# Antibody variants against NifW

The binder covers a mostly helical surface of NifW, the nitrogenase-stabilizing/protective protein of Gloeothece citriformis, where hydrophobic side chains lie among basic ones beside a short polar loop.

Target: MMTTAKTFAEFKTLTDTEDYLQFFGIAYDQGFVNVNRLHILKQFSKLIEEVDAAFPTLSETEKLEKYGQAFEEAYELFKTSSPLETKLFKVFQEKPKDVVFLKDLTK

Starting antibody Fv: VH: QVQLQESGAGLVKPSETLSLTCGVAGGSISNAYLSWIRQPPGKGLEWIGEILYTGSTNYNPSLKSRVTISVDTSKSQFSLKLSSVTAADTAVYYCARLVINPMENLTEEYWGQGTLVTVSS VL: DIQMTQSPSILSASVGDRVTITCRASQSDNYIFAWYQQKPGKAPTLVIYDLNSSVSGVPSRFSGTESGTEFTLTISSLQPDDFATYYCQQLYKDTMTFGQGTKLEIK

Folding the sequences together gives this model.
């Protein structure tokens, strides 16, 4: 059964970049991770603060979906030499399921 | 409580290999950054390198050609070899273990007490 | 080549003072920063780590900030136990570098 649910409690026990990649089911290159692991974690920490601020009413399941997207984008970011400040992150361009932003209500 | 202890010869002859072992007690070396740092007497800190529990290493570029760091997970130990030593390699050598938990906003780092290694004829 | 400059080399201050120590990298890029305290004859101890808002067991009077290529250690109200040498550390990719150190002395 592939639906042994990933839980927020399990997520909170993770520490290494590989743990997050495996938890979220993201394929990765080990050599790349060995060089970039702390940078990926730093970027991920920034992104999830922004996710929580942008989507304050998410359920734990919805949070994990956003966090998984954020981690993958943080991982992919360091494959290029582009400055971090110019990156547009898809996690903020897609609405979570069952969530309506206050700004959308004023359209 | 995690404790680290450096061990090895305190006197090494020039051109020979400096060899140290760090024992880690009271904590796992899994999911940890295991590093060696040195400090010449009266001088600042110099990072030598690190090893992950997976065996992957990163070395200070200025020392890379002479440095080998290895881990023995079954003994909870990791080691440093620095080849072709000179008097400039005389320093206090520290081992350190860093564990980061970003979601719990916790960082733990423990250092050994340090061991002086003198390179002298 | 990434170069790092820590200033000042020596700082004289009194108990109760607010002090700052600065470390500057030569290029704006993705750095992980840390600050270490070292007392004579002792191993260094971590006081600030970039990925976390606090380090276990470190008093709240210690804080770190980062802006571009500059990162700063602040001690908001200096205590007798804080007189020591302080080192900044940066990680870029797989390479760590320590600053030259700042000796914080009692005035």
């Amino acid at each position: 059964m592939m639906t042994t649910a990933k839980t927020f409690a399990e997520f909170k026990t993770l520490t290494d970049t590989e743990d997050y990649l495996q938890f979220f089911g993201i394929a990765y290159d080990q050599g790349f991770v060995n060089v970039n692991r702390l940078h990926i974690l730093k970027q991920f920490s920034k992104l999830i603060e922004e996710v929580d601020a942008a989507f304050p009413t998410l359920s734990e399941t919805e949070k994990l979906e956003k966090y998984g997207q954020a981690f993958e984008e943080a991982y992919e970011l360091f494959k290029t030499s582009s400055p971090l400040e110019t990156k547009l992150f898809k996690v903020f361009q897609e609405k979570p399921k069952d969530v309506v932003f206050l700004k959308d209500l004023t359209k | 409580q995690v404790q680290l202890q450096e061990s090895g010869a305190g006197l090494v002859k020039p051109s020979e290999t400096l060899s140290l072992t760090c024992g880690v007690a009271g904590g796992s070396i899994s999911n940890a950054y295991l590093s060696w740092i040195r400090q010449p007497p009266g001088k600042g800190l110099e990072w030598i390198g690190e090893i992950l529990y997976t065996g992957s290493t990163n070395y200070n570029p200025s020392l890379k050609s002479r440095v080998t760091i290895s881990v023995d997970t079954s003994k909870s130990q990791f080691s440093l070899k620095l080849s072709s030593v000179t008097a400039a390699d005389t320093a206090v050598y520290y081992c350190a273990r860093l564990v980061i938990n970003p979601m719990e906003n916790l960082t733990e780092e423990y250092w050994g007490q340090g061991t002086l290694v003198t390179v002298s004829s | 080549d990434i170069q790092m400059t820590q200033s000042p080399s020596i700082l004289s201050a009194s108990v109760g003072d607010r002090v700052t120590i600065t470390c500057r990298a030569s290029q704006s890029d993705n750095y992980i920063f840390a600050w270490y305290q070292q007392k004579p004859g002792k191993a260094p101890t971590l006081v600030i780590y970039d990925l976390n808002s606090s380090v276990s067991g470190v008093p709240s009077r210690f804080s770190g900030t980062e802006s571009g290529t500059e990162f700063t250690l602040t001690i908001s109200s200096l205590q007798p136990d804080d007189f020591a040498t302080y080192y900044c550390q940066q990680l870029y990719k797989d390479t760590m570098t320590f600053g030259q150190g700042t000796k914080l002395e009692i005035k």

Every structure and effect here is computed rather than measured, with effects based on how a structure prediction model rates the interface. Numbering is sequential along each chain. Binder residues are marked heavy or light, and unmarked residues belong to the target. Each variant is made from and compared with the working design, the best so far, which is initially the starting Fv.

1. Light K93V replaces a CDR-L3 lysine that rests on V35 and hydrogen-bonds to N36 and, through its backbone, to H39. The variant is expected to be a far weaker binder. No reliable pose emerges. The starting interface may depend on the N36 bond, or tolerate a branched side chain poorly here.

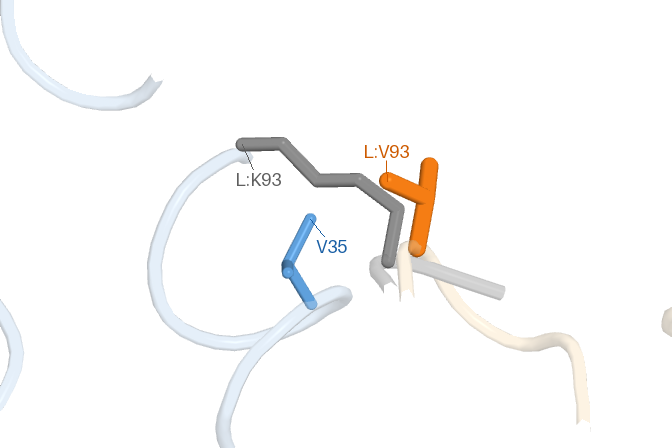
Light K93V near target V35, with the old binder laid onto the new pose (old side chain gray, new orange, target blue). Dashes in these pictures mark polar contacts in a single prediction; only those that persist from model to model count as bonds in the text.

2. Heavy L52E and heavy N101W accompany light K93V. The leucine lies against R37, the asparagine grazes L14 and T15, and the lysine meets V35, N36 and H39. A much weaker binder is expected. The pose is uncertain, and since the light change is damaging alone, the heavy changes cannot be judged.

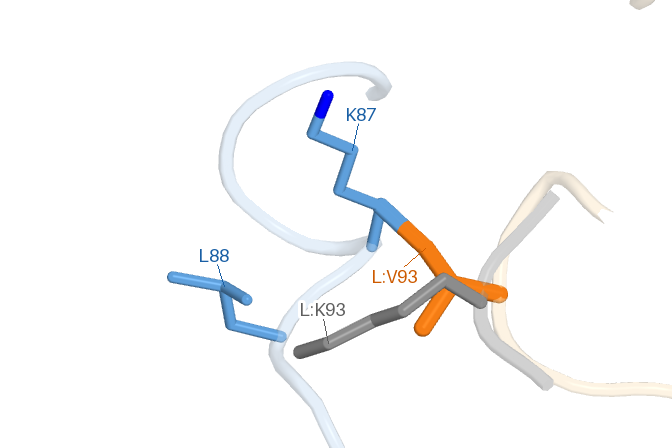
Light K93V with target K87 and L88, the old binder laid onto the new pose.

3. Light D50K, light L51E and light K93H replace an aspartate salt-bridged to K42, a leucine against L41 and K42, and the lysine at V35, N36 and H39. This combination is expected to bind far more weakly. The model cannot place it reliably. Charge reversal beside K42 is a plausible cause, though not an isolated one.

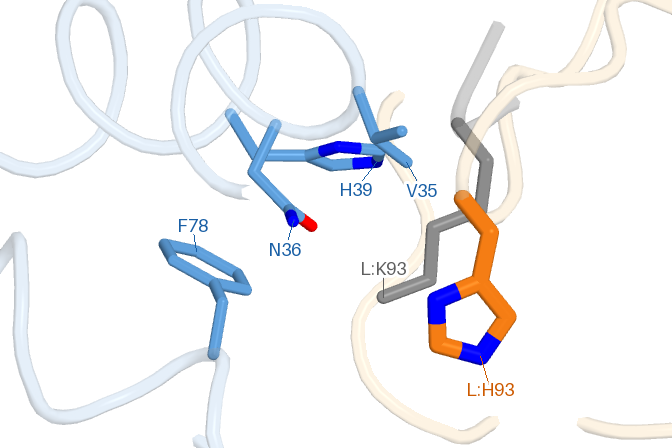
Light K93H with target V35, N36, H39 and F78.

4. Heavy L52Y, heavy I100V and light L51I alter residues that respectively rest on R37, graze T15 and L38, and contact L41 and K42. The result is expected to be a stronger binder and becomes the working design. Heavy Y52 keeps R37 and hydrogen-bonds to D16, heavy V100 remains marginal, and light I51 meets L38 and K42. Heavy N31 also gains a bond to T15. Tyrosine's reach and hydroxyl may explain the gain, but the three changes share the credit.

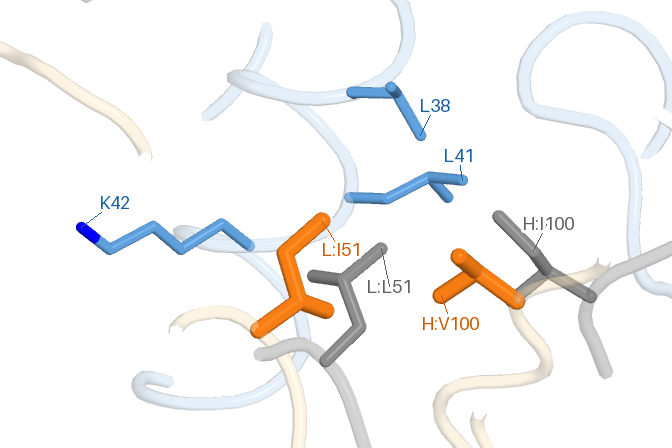
Light L51I and heavy I100V with target L38, L41 and K42.

5. Heavy Y53R replaces a CDR-H2 tyrosine that only brushes D16. Expected binding is about the same, and the change is not kept. The arginine forms a salt bridge with D19, perhaps offset as heavy N31 loses its T15 bond and heavy M103 leaves I48.

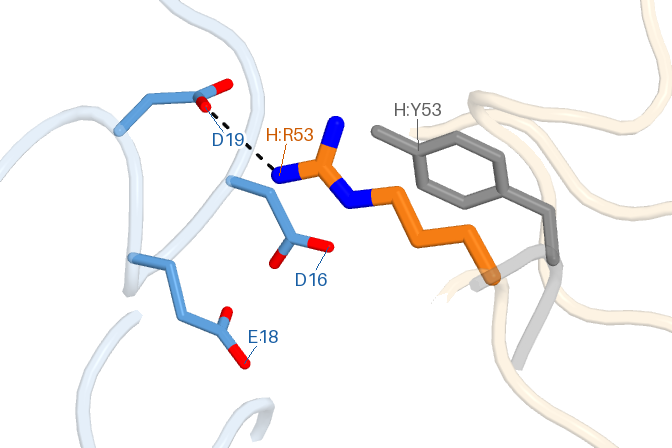
Heavy Y53R with target D16, E18 and D19.

6. Heavy N31G removes a side chain bonded to T15, while light K93G and light D94N alter residues resting on V35. Neither a stronger nor a weaker binder is expected. Heavy G31 skims D16, light N94 skims V35, and the backbone of light G93 bonds to H39. The lysine thus seems dispensable in this working design, where it already lacks the N36 bond.

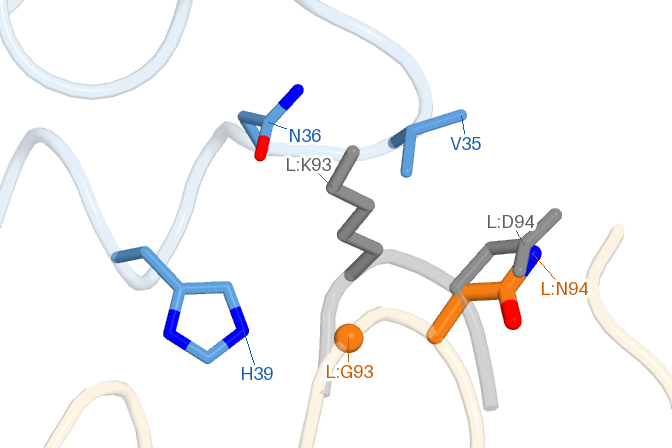
Light K93G and light D94N with target V35, N36 and H39.

7. Heavy Y33D, heavy Y52E and heavy S56H replace a ring against R37 and L38, a ring against D16 and R37, and a serine on N34. The expectation is a far weaker binder, with no dependable pose. Acids might seem suited to R37, but they probably give up aromatic packing and bring negative charge near D16.

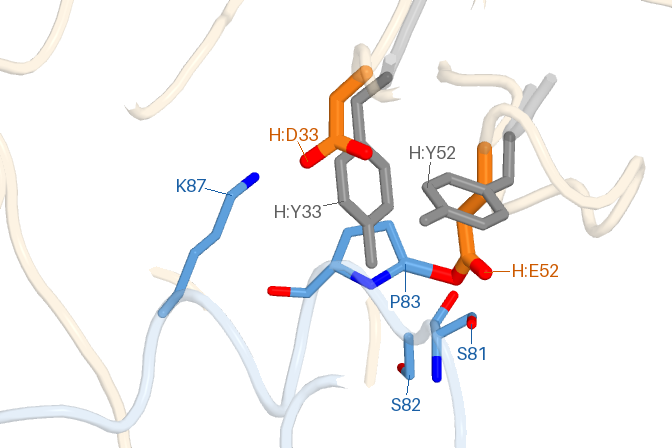
Heavy Y52E and heavy Y33D with target S81, S82, P83 and K87, the old binder laid onto the new pose.

8. Heavy S56T, light N30W and light I51Q come together. The serine touches N34, the asparagine H39, F78 and L84, and the isoleucine L38 and K42. The variant is expected to be a comparable binder. Heavy T56 stays on N34, and light W30 keeps the backbone bond to H39 while spreading over L77, F78, S82 and P83. Light Q51 loses steady contact, so gains and losses may cancel.

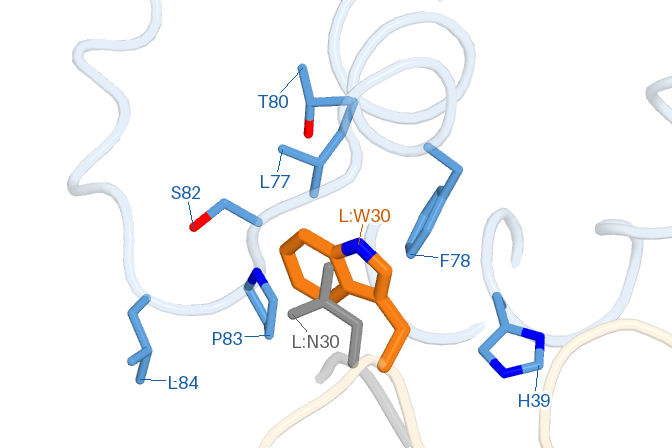
Light N30W with target H39, L77, F78, S82, P83 and L84.

9. Heavy N31Y, heavy P102W and light I32H replace the asparagine bonded to T15, a CDR-H3 proline on Y20, and an isoleucine against L38, H39 and K42. Together they are expected to make a weaker binder. Heavy Y31 lies on T15 and D16, and heavy W102 reaches F11, Y20, L41, F44 and I48, but light H32 hardly meets the target. Lost light-chain packing may outweigh the tryptophan's new contacts.

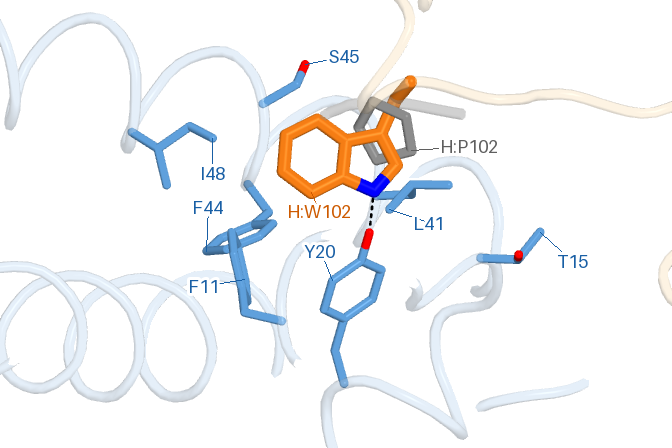
Heavy P102W with target F11, Y20, L41, F44 and I48.

10. Heavy N31S, heavy N58L and light N52L replace asparagines that respectively bond to T15, bond to the N34 backbone, and make no lasting contact. Little change in binding is expected. Heavy S31 bonds to both T15 and D16, possibly balancing the bond that heavy L58 cannot make. Light L52 stays clear of the target.

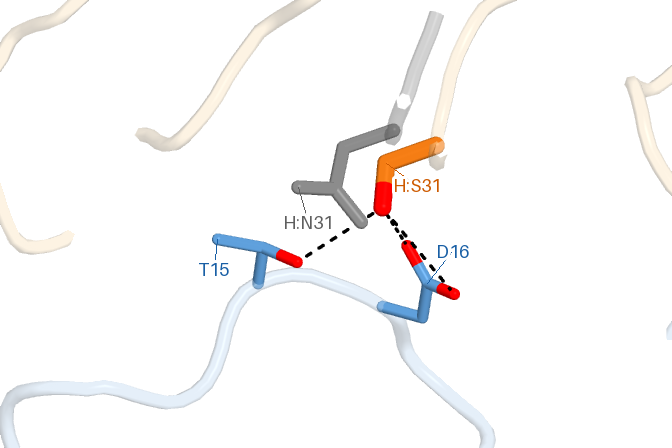
Heavy N31S with target T15 and D16.

11. Heavy E109Q neutralizes a CDR-H3 residue with no stable target contact. The variant is expected to bind about as strongly as the working design. The glutamine also stays off the interface, suggesting that this charge matters little, although contacts elsewhere rearrange.

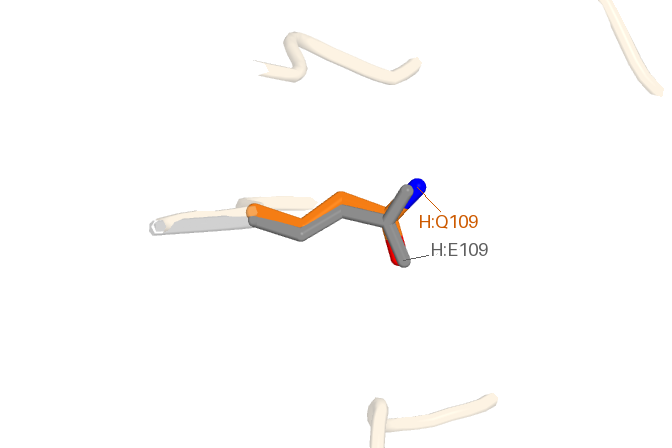
Heavy E109Q, with no target residue close enough to draw.

12. Heavy V100I, light N30G and light D94N alter a valine grazing T15 and L38, an asparagine meeting H39, F78 and L84, and an aspartate on V35. A weaker binder is expected. The pose shifts: heavy I100 reaches L41 and light N94 bonds to the backbone of N34 and V35, but light G30 only skims L84. Light Y31 loses its K42 bond and light I32 leaves H39, so a loosened CDR-L1 may be responsible.

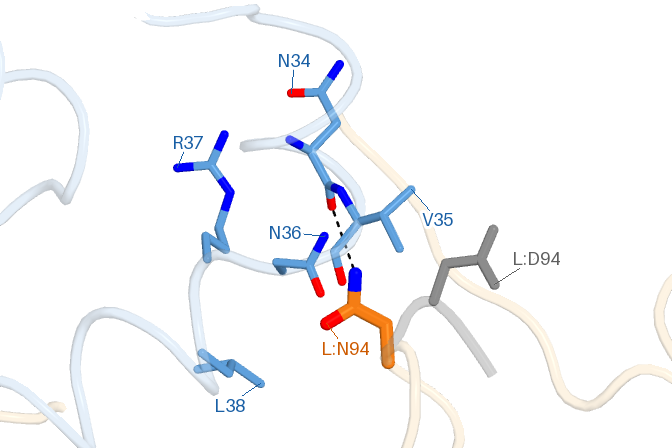
Light D94N with target N34, V35, N36, R37 and L38.

13. Heavy Y52W, heavy N58Q and heavy L98V replace the tyrosine at D16 and R37, the asparagine bonded to N34, and a leucine without steady contact. Expected binding stays level. Heavy W52 covers D16 and R37 without the hydrogen bond, heavy Q58 brushes N34 and V35, and heavy V98 remains apart. An aromatic face may matter more at heavy 52 than the hydroxyl.

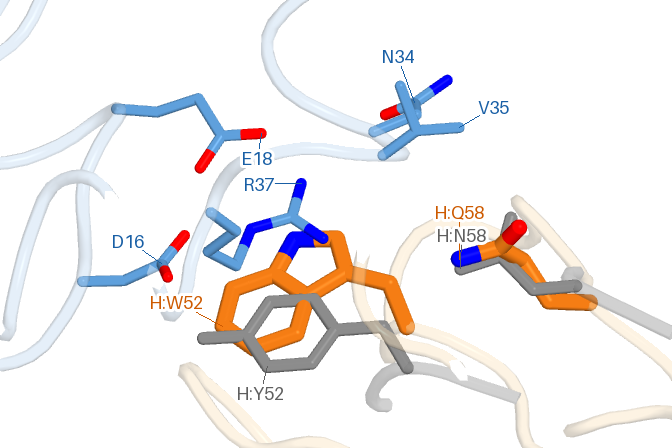
Heavy Y52W and heavy N58Q with target D16, E18, N34, V35 and R37.

14. Heavy Y52K, heavy M103L and light I32H change the tyrosine at D16 and R37, a methionine against F11 and I48, and the isoleucine on L38, H39 and K42. This set is expected to yield a much weaker binder. Its placement is unreliable. Disturbing several packing sites at once is a likely cause, with no single change separable.

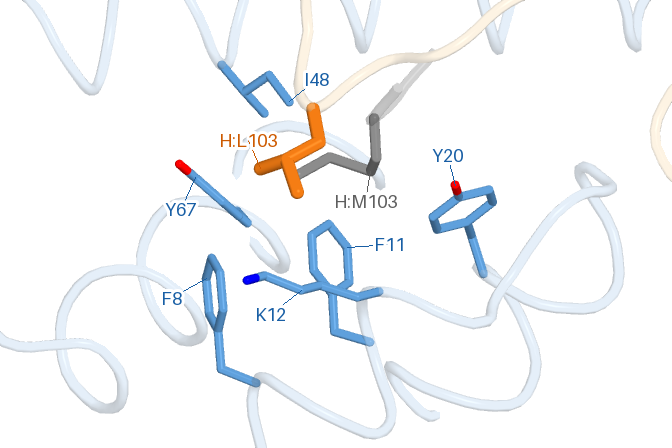
Heavy M103L with target F8, F11, K12, Y20, I48 and Y67.

15. Heavy Y52R, heavy E104Q and light K93V replace the same tyrosine, a glutamate grazing K12, and the lysine on V35. The variant is expected to be a weaker binder. Heavy R52 forms salt bridges with D16 and E18 but sits near the like charge of R37. Heavy Q104 bonds to the K12 backbone, and the light V93 backbone to H39. Repulsion from R37, the valine, or both may be at fault.

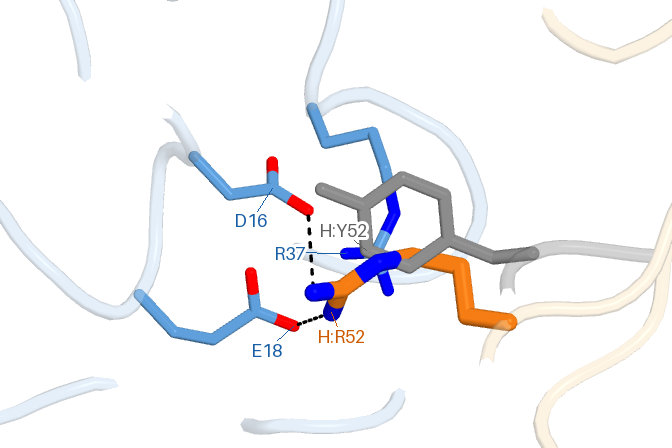
Heavy Y52R with target D16, E18 and R37.

16. Heavy N31S and heavy N58L, which replace the asparagines bonded to T15 and N34, now join light L91H. The old leucine lies on L38 and H39, with a backbone bond to H39. A stronger binder is expected, and all three changes enter the working design. Heavy S31 bonds to T15 and D16, heavy L58 skims N34, and light H91 still covers L38 and H39. Comparison with variant 10 points toward the histidine, though its contacts do not explain the gain.

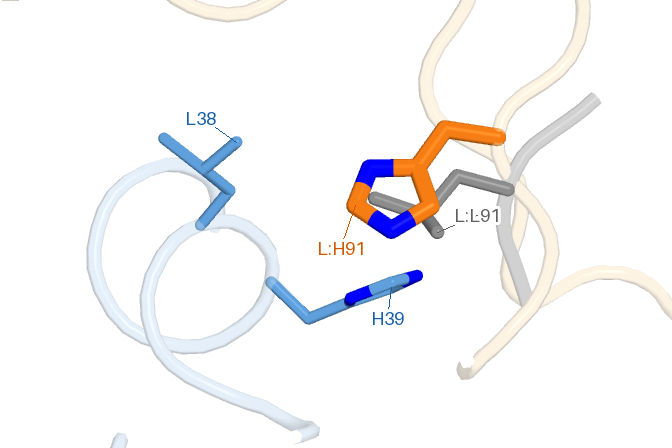
Light L91H with target L38 and H39.

17. Light Y49I replaces a framework tyrosine in faint contact with L38. Binding is expected to weaken. The isoleucine has no steady contact, light N30 loses its H39 bond, and K42 loses both its packing with light I51 and its salt bridge with light E66. The ring may help position its neighbours.

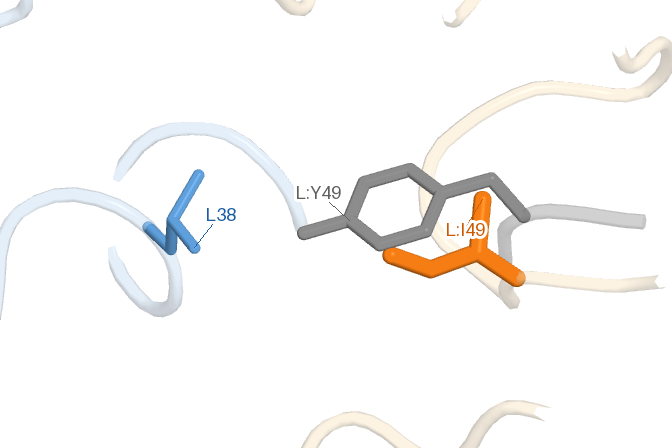
Light Y49I with target L38.

18. Heavy P102I replaces the CDR-H3 proline resting on Y20. The variant is expected to be a far stronger binder and becomes the working design. Isoleucine keeps Y20 and adds L41, F44 and S45, while heavy M103 gains K12. The side chain probably fills this largely hydrophobic patch better than proline. Tryptophan also reaches it in variant 9, but accompanying changes obscure its effect.

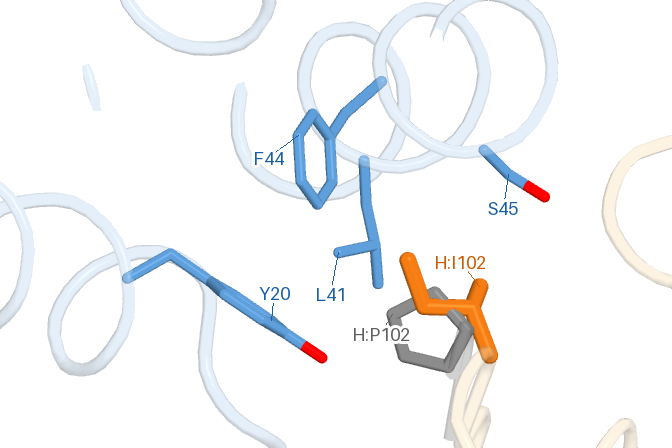
Heavy P102I with target Y20, L41, F44 and S45.

Variant 18 ranks best overall, has a confidently modelled interface, and is expected to be a far stronger binder than the start. It carries heavy N31S, L52Y, N58L, I100V and P102I, and light L51I and L91H.

Final design: VH: QVQLQESGAGLVKPSETLSLTCGVAGGSISSAYLSWIRQPPGKGLEWIGEIYYTGSTLYNPSLKSRVTISVDTSKSQFSLKLSSVTAADTAVYYCARLVVNIMENLTEEYWGQGTLVTVSS VL: DIQMTQSPSILSASVGDRVTITCRASQSDNYIFAWYQQKPGKAPTLVIYDINSSVSGVPSRFSGTESGTEFTLTISSLQPDDFATYYCQQHYKDTMTFGQGTKLEIK

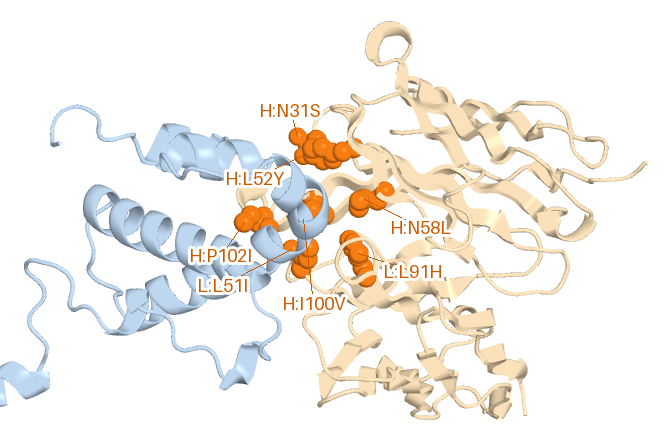
The final complex, target pale blue and binder pale orange, with side chains that differ from the start as orange spheres.

The predictions favor a hydrophobic CDR-H3, most clearly isoleucine at heavy 102 against Y20, L41, F44 and S45, flanked by heavy V100 on L38 and L41 and heavy M103 on F11 and K12. Around R37 they favor aromatic rings at heavy 33 and 52, with hydroxyls at heavy 31, 52 and 53 bonding to D16.

On the light chain, the favored arrangement covers L38, H39 and K42 with isoleucines at 32 and 51 and histidine at 91. Light D50 pairs with K42, light Y49 appears to give support, and the CDR-L1 and CDR-L3 backbones bond to H39.

The predictions argue directly against isoleucine at light 49 and, in the starting design, valine at light 93. Less certainly, because the changes come in groups, they disfavor charge at heavy 33 or 52, histidine at light 32, glycine at light 30 and lysine at light 50. New salt bridges around D16 bring no predicted gain in these variants, so the better prospect is to fill the hydrophobic patch while preserving the light chain's hold on the helix.